# Substitutions in an antibody Fv against a molybdopterin-guanine dinucleotide biosynthesis protein

The target was a molybdopterin-guanine dinucleotide biosynthesis protein from Propionibacteriaceae, possibly one domain of it.

Target sequence (residues cited without a prefix): MPHEDSPEKLARMHTWLDLVATEAGVEPEALAANQDALLDLISTVAHGPSRPGAPLTAFLVGVAVGRGADAADLIGRVDRLAAQTPS

Starting Fv (heavy chain H: and light chain L:, each numbered sequentially): VH: EVQLLESGGGLVQPGGSLRLSCAASGFTFSSSRMSWVRQAPGKGLEWVSTISYDGITTYDAESVKGRFTISRDNSKNTLYLQMNSLRAEDTAVYYCAKIPNYLDDFDYLNYSDPWGQGTLVTVSS VL: QSALTQPRSVSGSPGQSVTISCTGTRSDVRNLHNVSWYQQHPGKAPKVIIYDVSKRPSGVPDRFSGSKSGNTASLTISGLQAEDEADYYCSAKVLGQYLFGGGTKVTVL

All structures and binding effects here are model predictions, and experiments might show something different.

## H:S31→V, H:N101→S and H:Y102→N

In the starting design, H:S31 in CDR-H1 lay against P7. In CDR-H3, H:N101 made a backbone hydrogen bond to D5, and H:Y102 rested on L39. The mutant was a better predicted binder and became the current lead.

The valine reached L10 as well as P7, the serine bonded to D5 through both backbone and side chain, and the asparagine moved to H3. Extra nonpolar contact and a closer hold on D5 may have outweighed the loss of D5's bonds to H:S32 and H:K98.

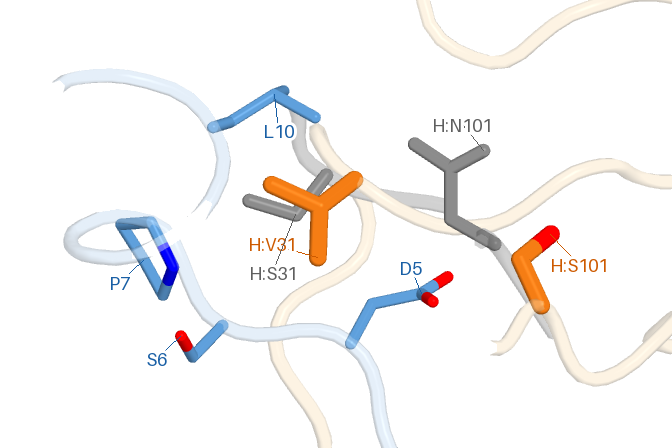
H:N101→S and H:S31→V beside D5, S6, P7 and L10, with old side chains gray, new ones orange and target residues blue. Throughout, dashed lines are the polar contacts of just the one model drawn; some don't hold up in repeat predictions, and the text doesn't count them.

## H:S52→R, H:Y108→I and L:V94→I

H:S52 touched D36, while L:V94 only grazed D79 and R80. H:Y108, in CDR-H3, lay across D36, L39 and D40 and hydrogen-bonded to D36 and S43. The calculation strongly disfavored this mutant.

The arginine formed a salt bridge with D36, and L:I94 stayed peripheral. H:I108 kept some packing but neither hydrogen bond, and H:T57 and H:Y59 also lost D36. One new charge pair probably could not replace that network.

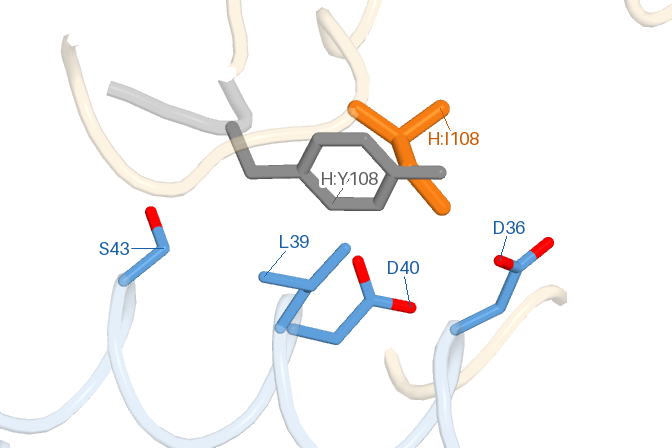
H:Y108→I with D36, L39, D40 and S43.

## H:S101→I and H:Y108→R

This mutant replaced the serine bonded to D5 and the tyrosine spanning D36 to S43. The modelled interaction got much weaker.

The isoleucine kept only the backbone bond to D5. The arginine paired with both D36 and D40 but lost the backbone bond to S43, suggesting that matching the charge of this acidic helix was not enough.

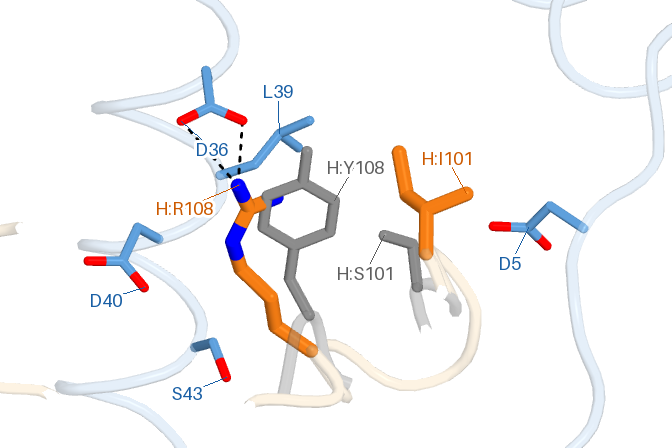
H:Y108→R and H:S101→I with D5, D36, L39, D40 and S43.

## H:Y108→V and L:K93→L

Alongside H:Y108, L:K93 in CDR-L3 held the same helix through a salt bridge to D40 and a hydrogen bond to T44. Replacing both gave a poorer predicted binder.

The valine still touched L39, D40 and S43, but the leucine hardly reached D40. Neither side chain can hydrogen-bond, a likely drawback on this polar surface, even though H:R33 picked up both aspartates.

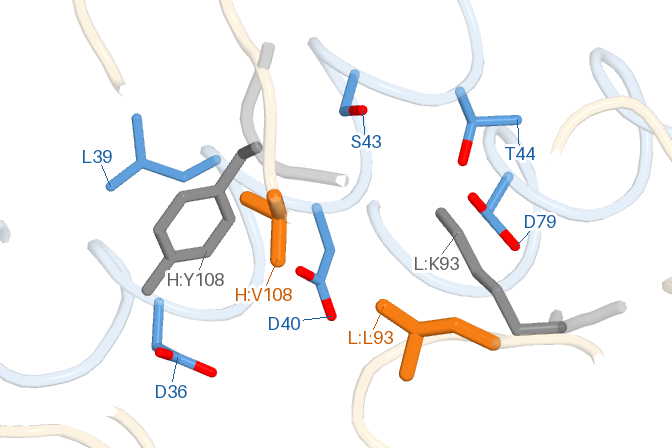
H:Y108→V and L:K93→L with D36, L39, D40, S43, T44 and D79.

## H:S101→Y, L:N31→A and L:H33→Y

H:S101 bonded to D5. In CDR-L1, L:N31 bonded to the backbone of A83 and Q84, and L:H33 sat between G48–P49 and the target's C-terminal tail. Predicted binding was essentially unchanged, so the current lead stayed.

H:Y101 gave up the side-chain bond to D5 but reached L10 and L39. The alanine held only A83, and L:Y33 covered H47 to P49 while bonding to the tail. Gains and losses may have cancelled.

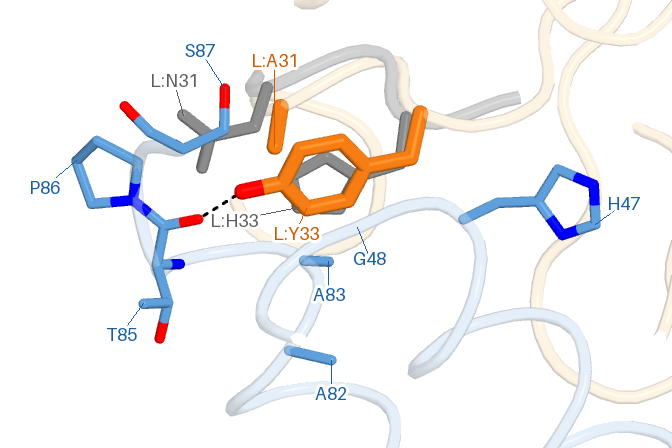
L:H33→Y and L:N31→A with H47, G48, A82, A83 and T85–S87.

## H:Y59→S, H:F106→D and H:Y111→L

H:Y59 hydrogen-bonded to D36, and H:Y111 had no stable contact. H:F106, in CDR-H3, nestled against I42, A46 and R51, its backbone bonding to S43 and H47. The mutant underperformed badly in silico.

It could not be placed reliably on the target, so its contacts were unknown. Putting a charge against I42 and A46 was a plausible cause, as was shortening H:Y59.

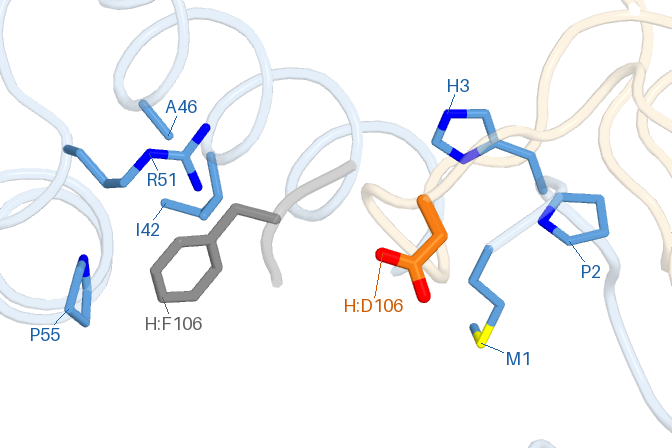
H:F106→D, laid onto the earlier design's pose, near I42, A46, R51 and P55.

## H:N102→Y and H:D104→S

H:N102 touched H3, and H:D104 formed a salt bridge with K9. Together, the substitutions were expected to hurt binding.

The restored tyrosine spread over P2, H3 and E4, while the serine merely brushed D5 and K9. Extra contact with the N-terminus apparently did not make up for the lost charge pair.

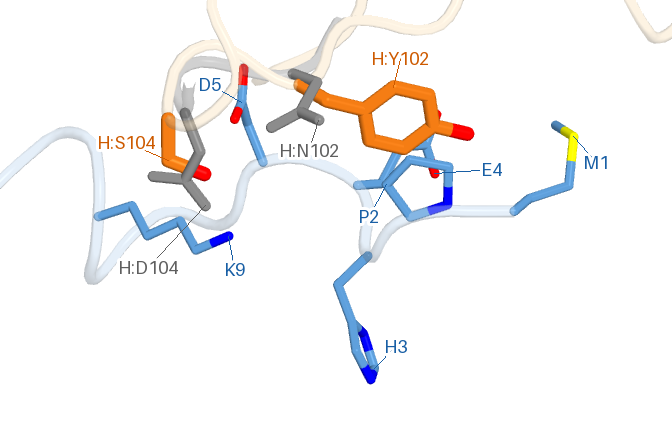
H:N102→Y and H:D104→S with M1–D5 and K9.

## H:F106→V, L:S27→R and L:G96→S

H:F106 occupied the patch at I42 and A46, L:S27 hydrogen-bonded to Q84, and the backbone of L:G96 bonded to D40. This mutant was a far poorer predicted binder.

No dependable binding geometry emerged. Valine may have been too short for the patch, or a side chain at the glycine position may have crowded D40.

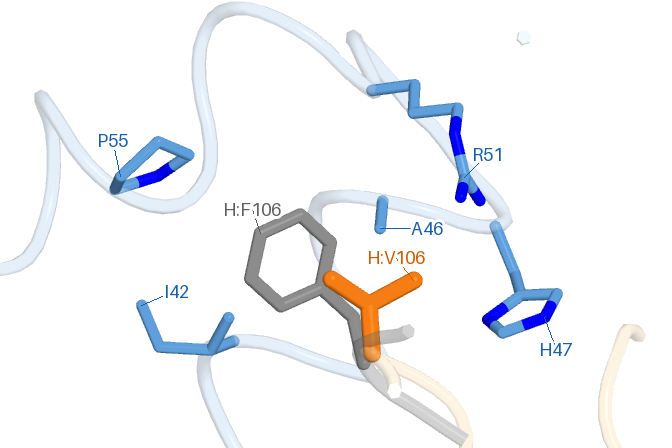
H:F106→V with I42, A46, H47, R51 and P55.

## H:L103→G and H:F106→M

Both original side chains made nonpolar contacts, H:L103 with L39 and H:F106 around I42. The modelled interaction weakened.

The glycine made no lasting contact, and the methionine reached only I42. Backbone bonds from H:S101 to D5 and H:D105 to R51 also disappeared, so the two larger side chains may have helped shape the loop.

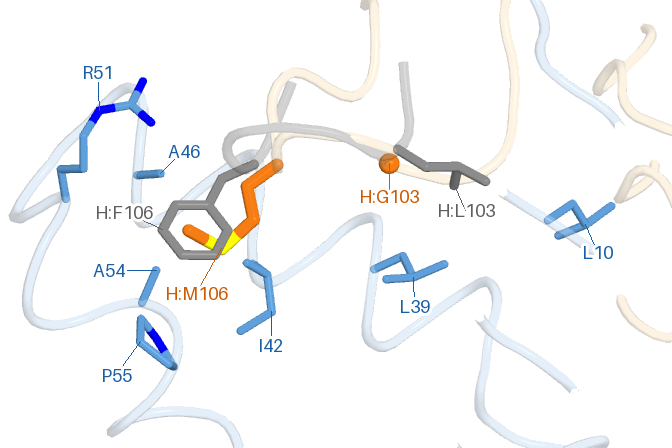
H:F106→M and H:L103→G near L10, L39, I42, A46 and R51.

## H:F106→L and H:D107→N

Next to H:F106 and its patch, H:D107 hydrogen-bonded to H47. The calculation heavily disfavored changing the pair.

The leucine made just a backbone bond to R51, and the asparagine scarcely met H3 or H47. Although both substitutions were conservative, the loop sat differently, perhaps because its fit depended on the flat aromatic ring.

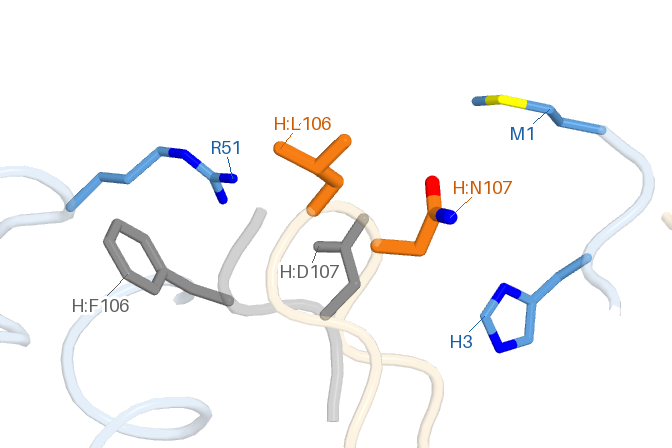
H:F106→L and H:D107→N with M1, H3 and R51, the old binder laid onto the new pose.

## H:Y111→K and L:H33→G

H:Y111 had no regular partner, whereas L:H33 linked G48 and P49 to the tail. The mutant was expected to hurt binding severely.

Its position on the target was uncertain. Removing the ring at L:33 would have left a gap, though the lysine could also have disturbed CDR-H3.

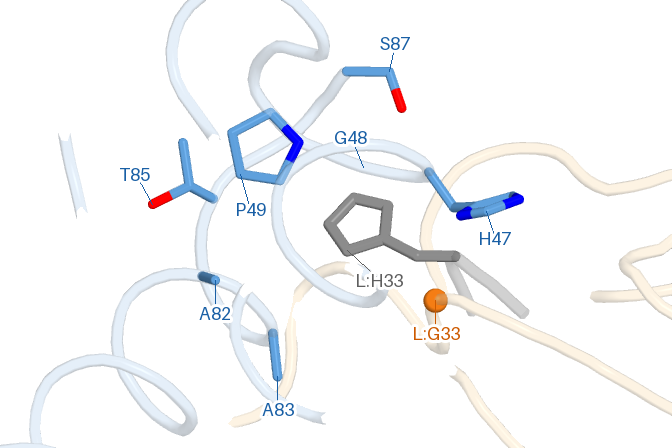
L:H33→G, laid onto the earlier design's pose, near H47–P49, A82, A83, T85 and S87.

## H:V31→S, H:N102→F and L:H33→Y

H:V31 covered P7 and L10, H:N102 touched H3, and L:H33 bridged P49 and the tail. This combination underperformed in silico.

The serine lost L10, the phenylalanine turned toward L10 and M13, and H:S101 lost both bonds to D5. L:Y33 still bonded to the tail, so the trouble more likely lay in the heavy chain.

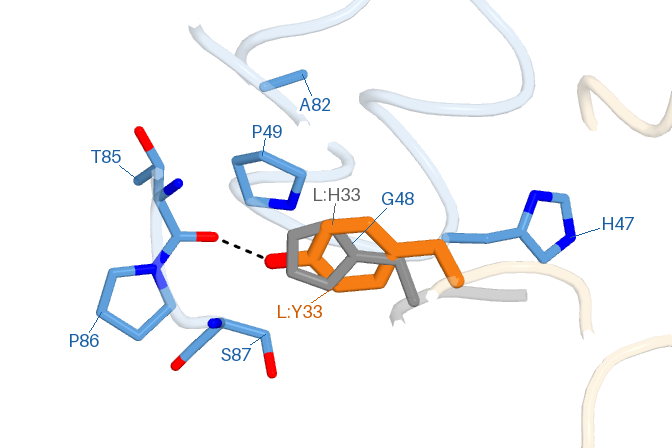
L:H33→Y with H47–P49, A82 and T85–S87.

## H:T28→W and L:H33→Y

H:T28, in CDR-H1, touched only P7, while L:H33 lay between G48–P49 and the tail. The calculation favored this mutant, which became the current lead.

The tryptophan extended across D5, S6 and P7. The tyrosine rested on G48, P49, P86 and S87 and bonded to the backbone of T85 and S87. The tryptophan's broad surface was a plausible source of the gain, but neither substitution was tested alone.

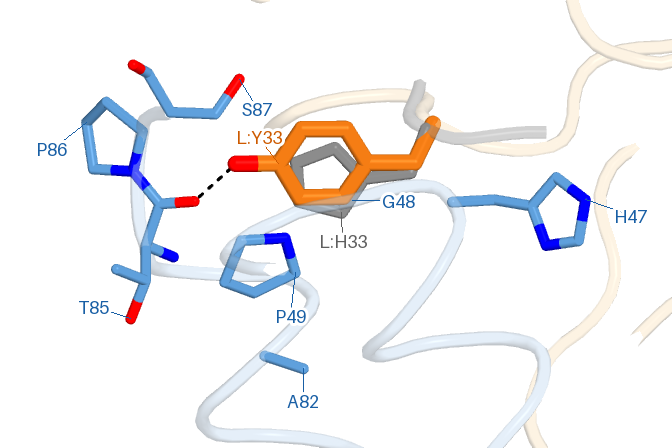
L:H33→Y among H47–P49, A82 and T85–S87.

## H:R33→H and H:N102→I

In the current lead, H:R33 of CDR-H1 formed salt bridges with D36 and D40, and H:N102 hydrogen-bonded to H3 and K9. Replacing them made the modelled interaction far weaker.

The histidine reached only D36, and the isoleucine only P2. Shorter and mostly uncharged, histidine was probably a poor substitute for arginine between two aspartates.

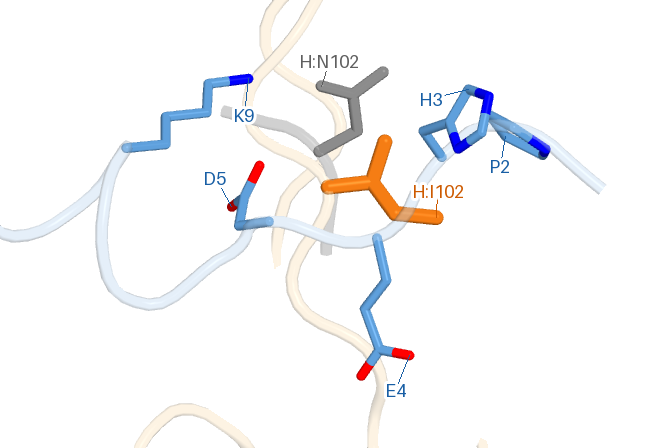
H:N102→I with P2–D5 and K9.

## H:L109→S and L:N31→Q

H:L109 had no consistent contact, and L:N31 bonded to the backbone of A83 and Q84. The mutant outperformed the current lead in silico and replaced it.

The serine just skimmed D40. The longer glutamine kept a backbone bond to A83 and lay along A83 to P86. That wider contact may explain the gain, although removing an idle hydrophobic side chain could also have contributed.

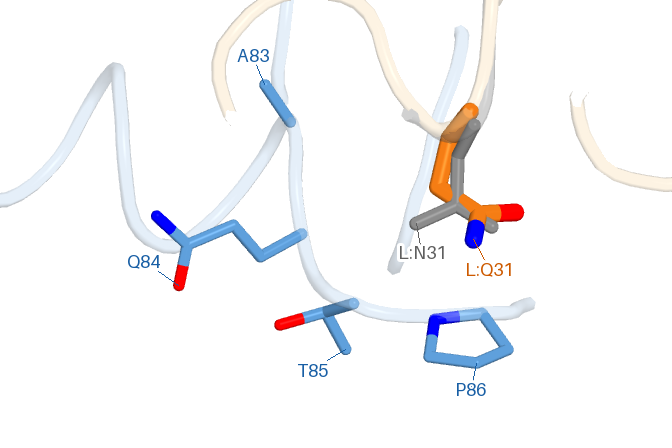
L:N31→Q with A83, Q84, T85 and P86.

## H:N102→I and H:Y111→F

H:N102 bonded to H3 and K9, and H:Y111 faintly touched P2. The calculation showed no clear preference, and the current lead was kept.

The isoleucine leaned on H3 without hydrogen bonds, and the phenylalanine had no stable contact. The asparagine's bonds thus seemed dispensable, pointing to H:R33→H as the likelier cause of the earlier loss with H:N102→I.

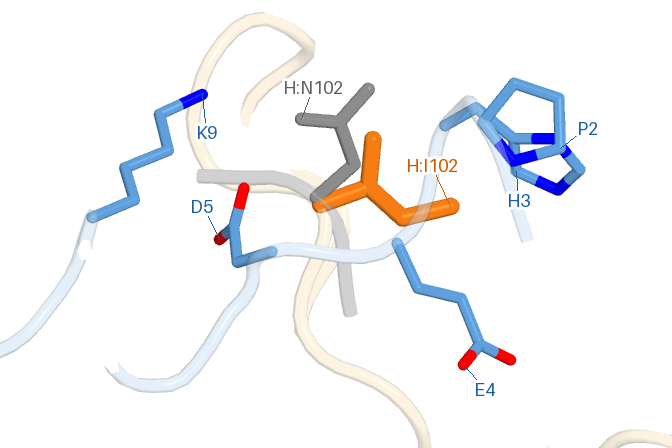
H:N102→I beside P2–D5 and K9.

## H:T57→R and H:D105→Y

H:T57, in CDR-H2, touched D36, and H:D105 made a backbone bond to R51. A much poorer predicted binder resulted.

The arginine met D36 without a salt bridge, and the tyrosine settled on I42, S43 and A46, where H:F106 had been bound. The loop appeared to shift, and H:S101 lost its backbone bond to D5 while H:R33 lost its salt bridge to D36.

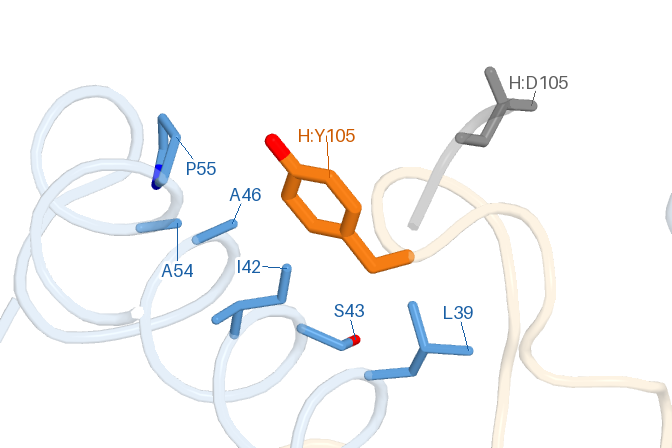
H:D105→Y near L39, I42, S43 and A46, the old binder laid onto the new pose.

## H:S52→H, H:D107→S and L:Q31→A

H:S52 touched D36, H:D107 bonded to H47, and L:Q31 followed A83 to P86. The mutant fell far behind in silico.

The histidine gained a hydrogen bond to D36, but the serine lost the one to H47 and the alanine retained only A83. H:R33 also lost D40, and H:D104 came close to the like-charged D5. Alanine at L:31 had been tolerated in another combination, so the heavy-chain changes may have mattered more.

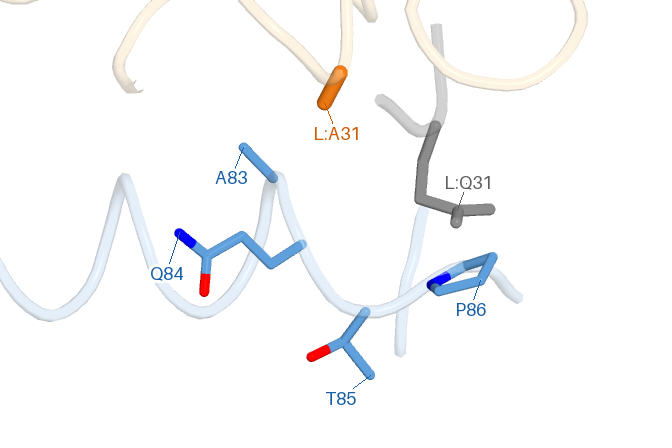
L:Q31→A with A83, Q84, T85 and P86.

## The final design

The best design carried H:T28→W, H:S31→V, H:N101→S, H:Y102→N, H:L109→S, L:N31→Q and L:H33→Y. It was a far better predicted binder than the starting Fv, with a confidently modelled interface.

Final sequence: VH: EVQLLESGGGLVQPGGSLRLSCAASGFWFSVSRMSWVRQAPGKGLEWVSTISYDGITTYDAESVKGRFTISRDNSKNTLYLQMNSLRAEDTAVYYCAKIPSNLDDFDYSNYSDPWGQGTLVTVSS VL: QSALTQPRSVSGSPGQSVTISCTGTRSDVRQLYNVSWYQQHPGKAPKVIIYDVSKRPSGVPDRFSGSKSGNTASLTISGLQAEDEADYYCSAKVLGQYLFGGGTKVTVL

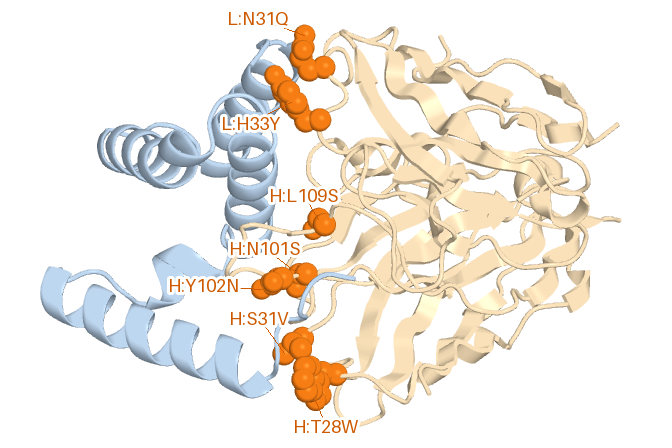
The final complex, with the target pale blue, the binder pale orange and side chains that differ from the start as orange spheres.

## What this target wants from a binder

The predictions favored preserving the contacts with the helix from D36 to H47. These called for aromatic rings at H:F106 and H:Y108, positive charges at H:R33 and L:K93 facing the aspartates, and H:D107 beside H47. Every mutant that replaced one of these was disfavored, though always with other substitutions present.

The favored changes lay mostly at the edges. Near the target's N-terminus, the calculation preferred nonpolar cover from H:W28 and H:V31, with H:S101 bonding to D5 and H:D104 pairing with K9. At the C-terminal tail, it favored a ring at L:33 and the reach of L:Q31. H:102 appeared to accept either asparagine or isoleucine.

The predictions argued against trading the central rings for aliphatic or charged side chains, stripping H:L103 or L:33 down to glycine, and adding bulk at H:S52 or H:D105. Arginines newly placed near D36 appeared only in poorer predicted binders, even when they formed salt bridges.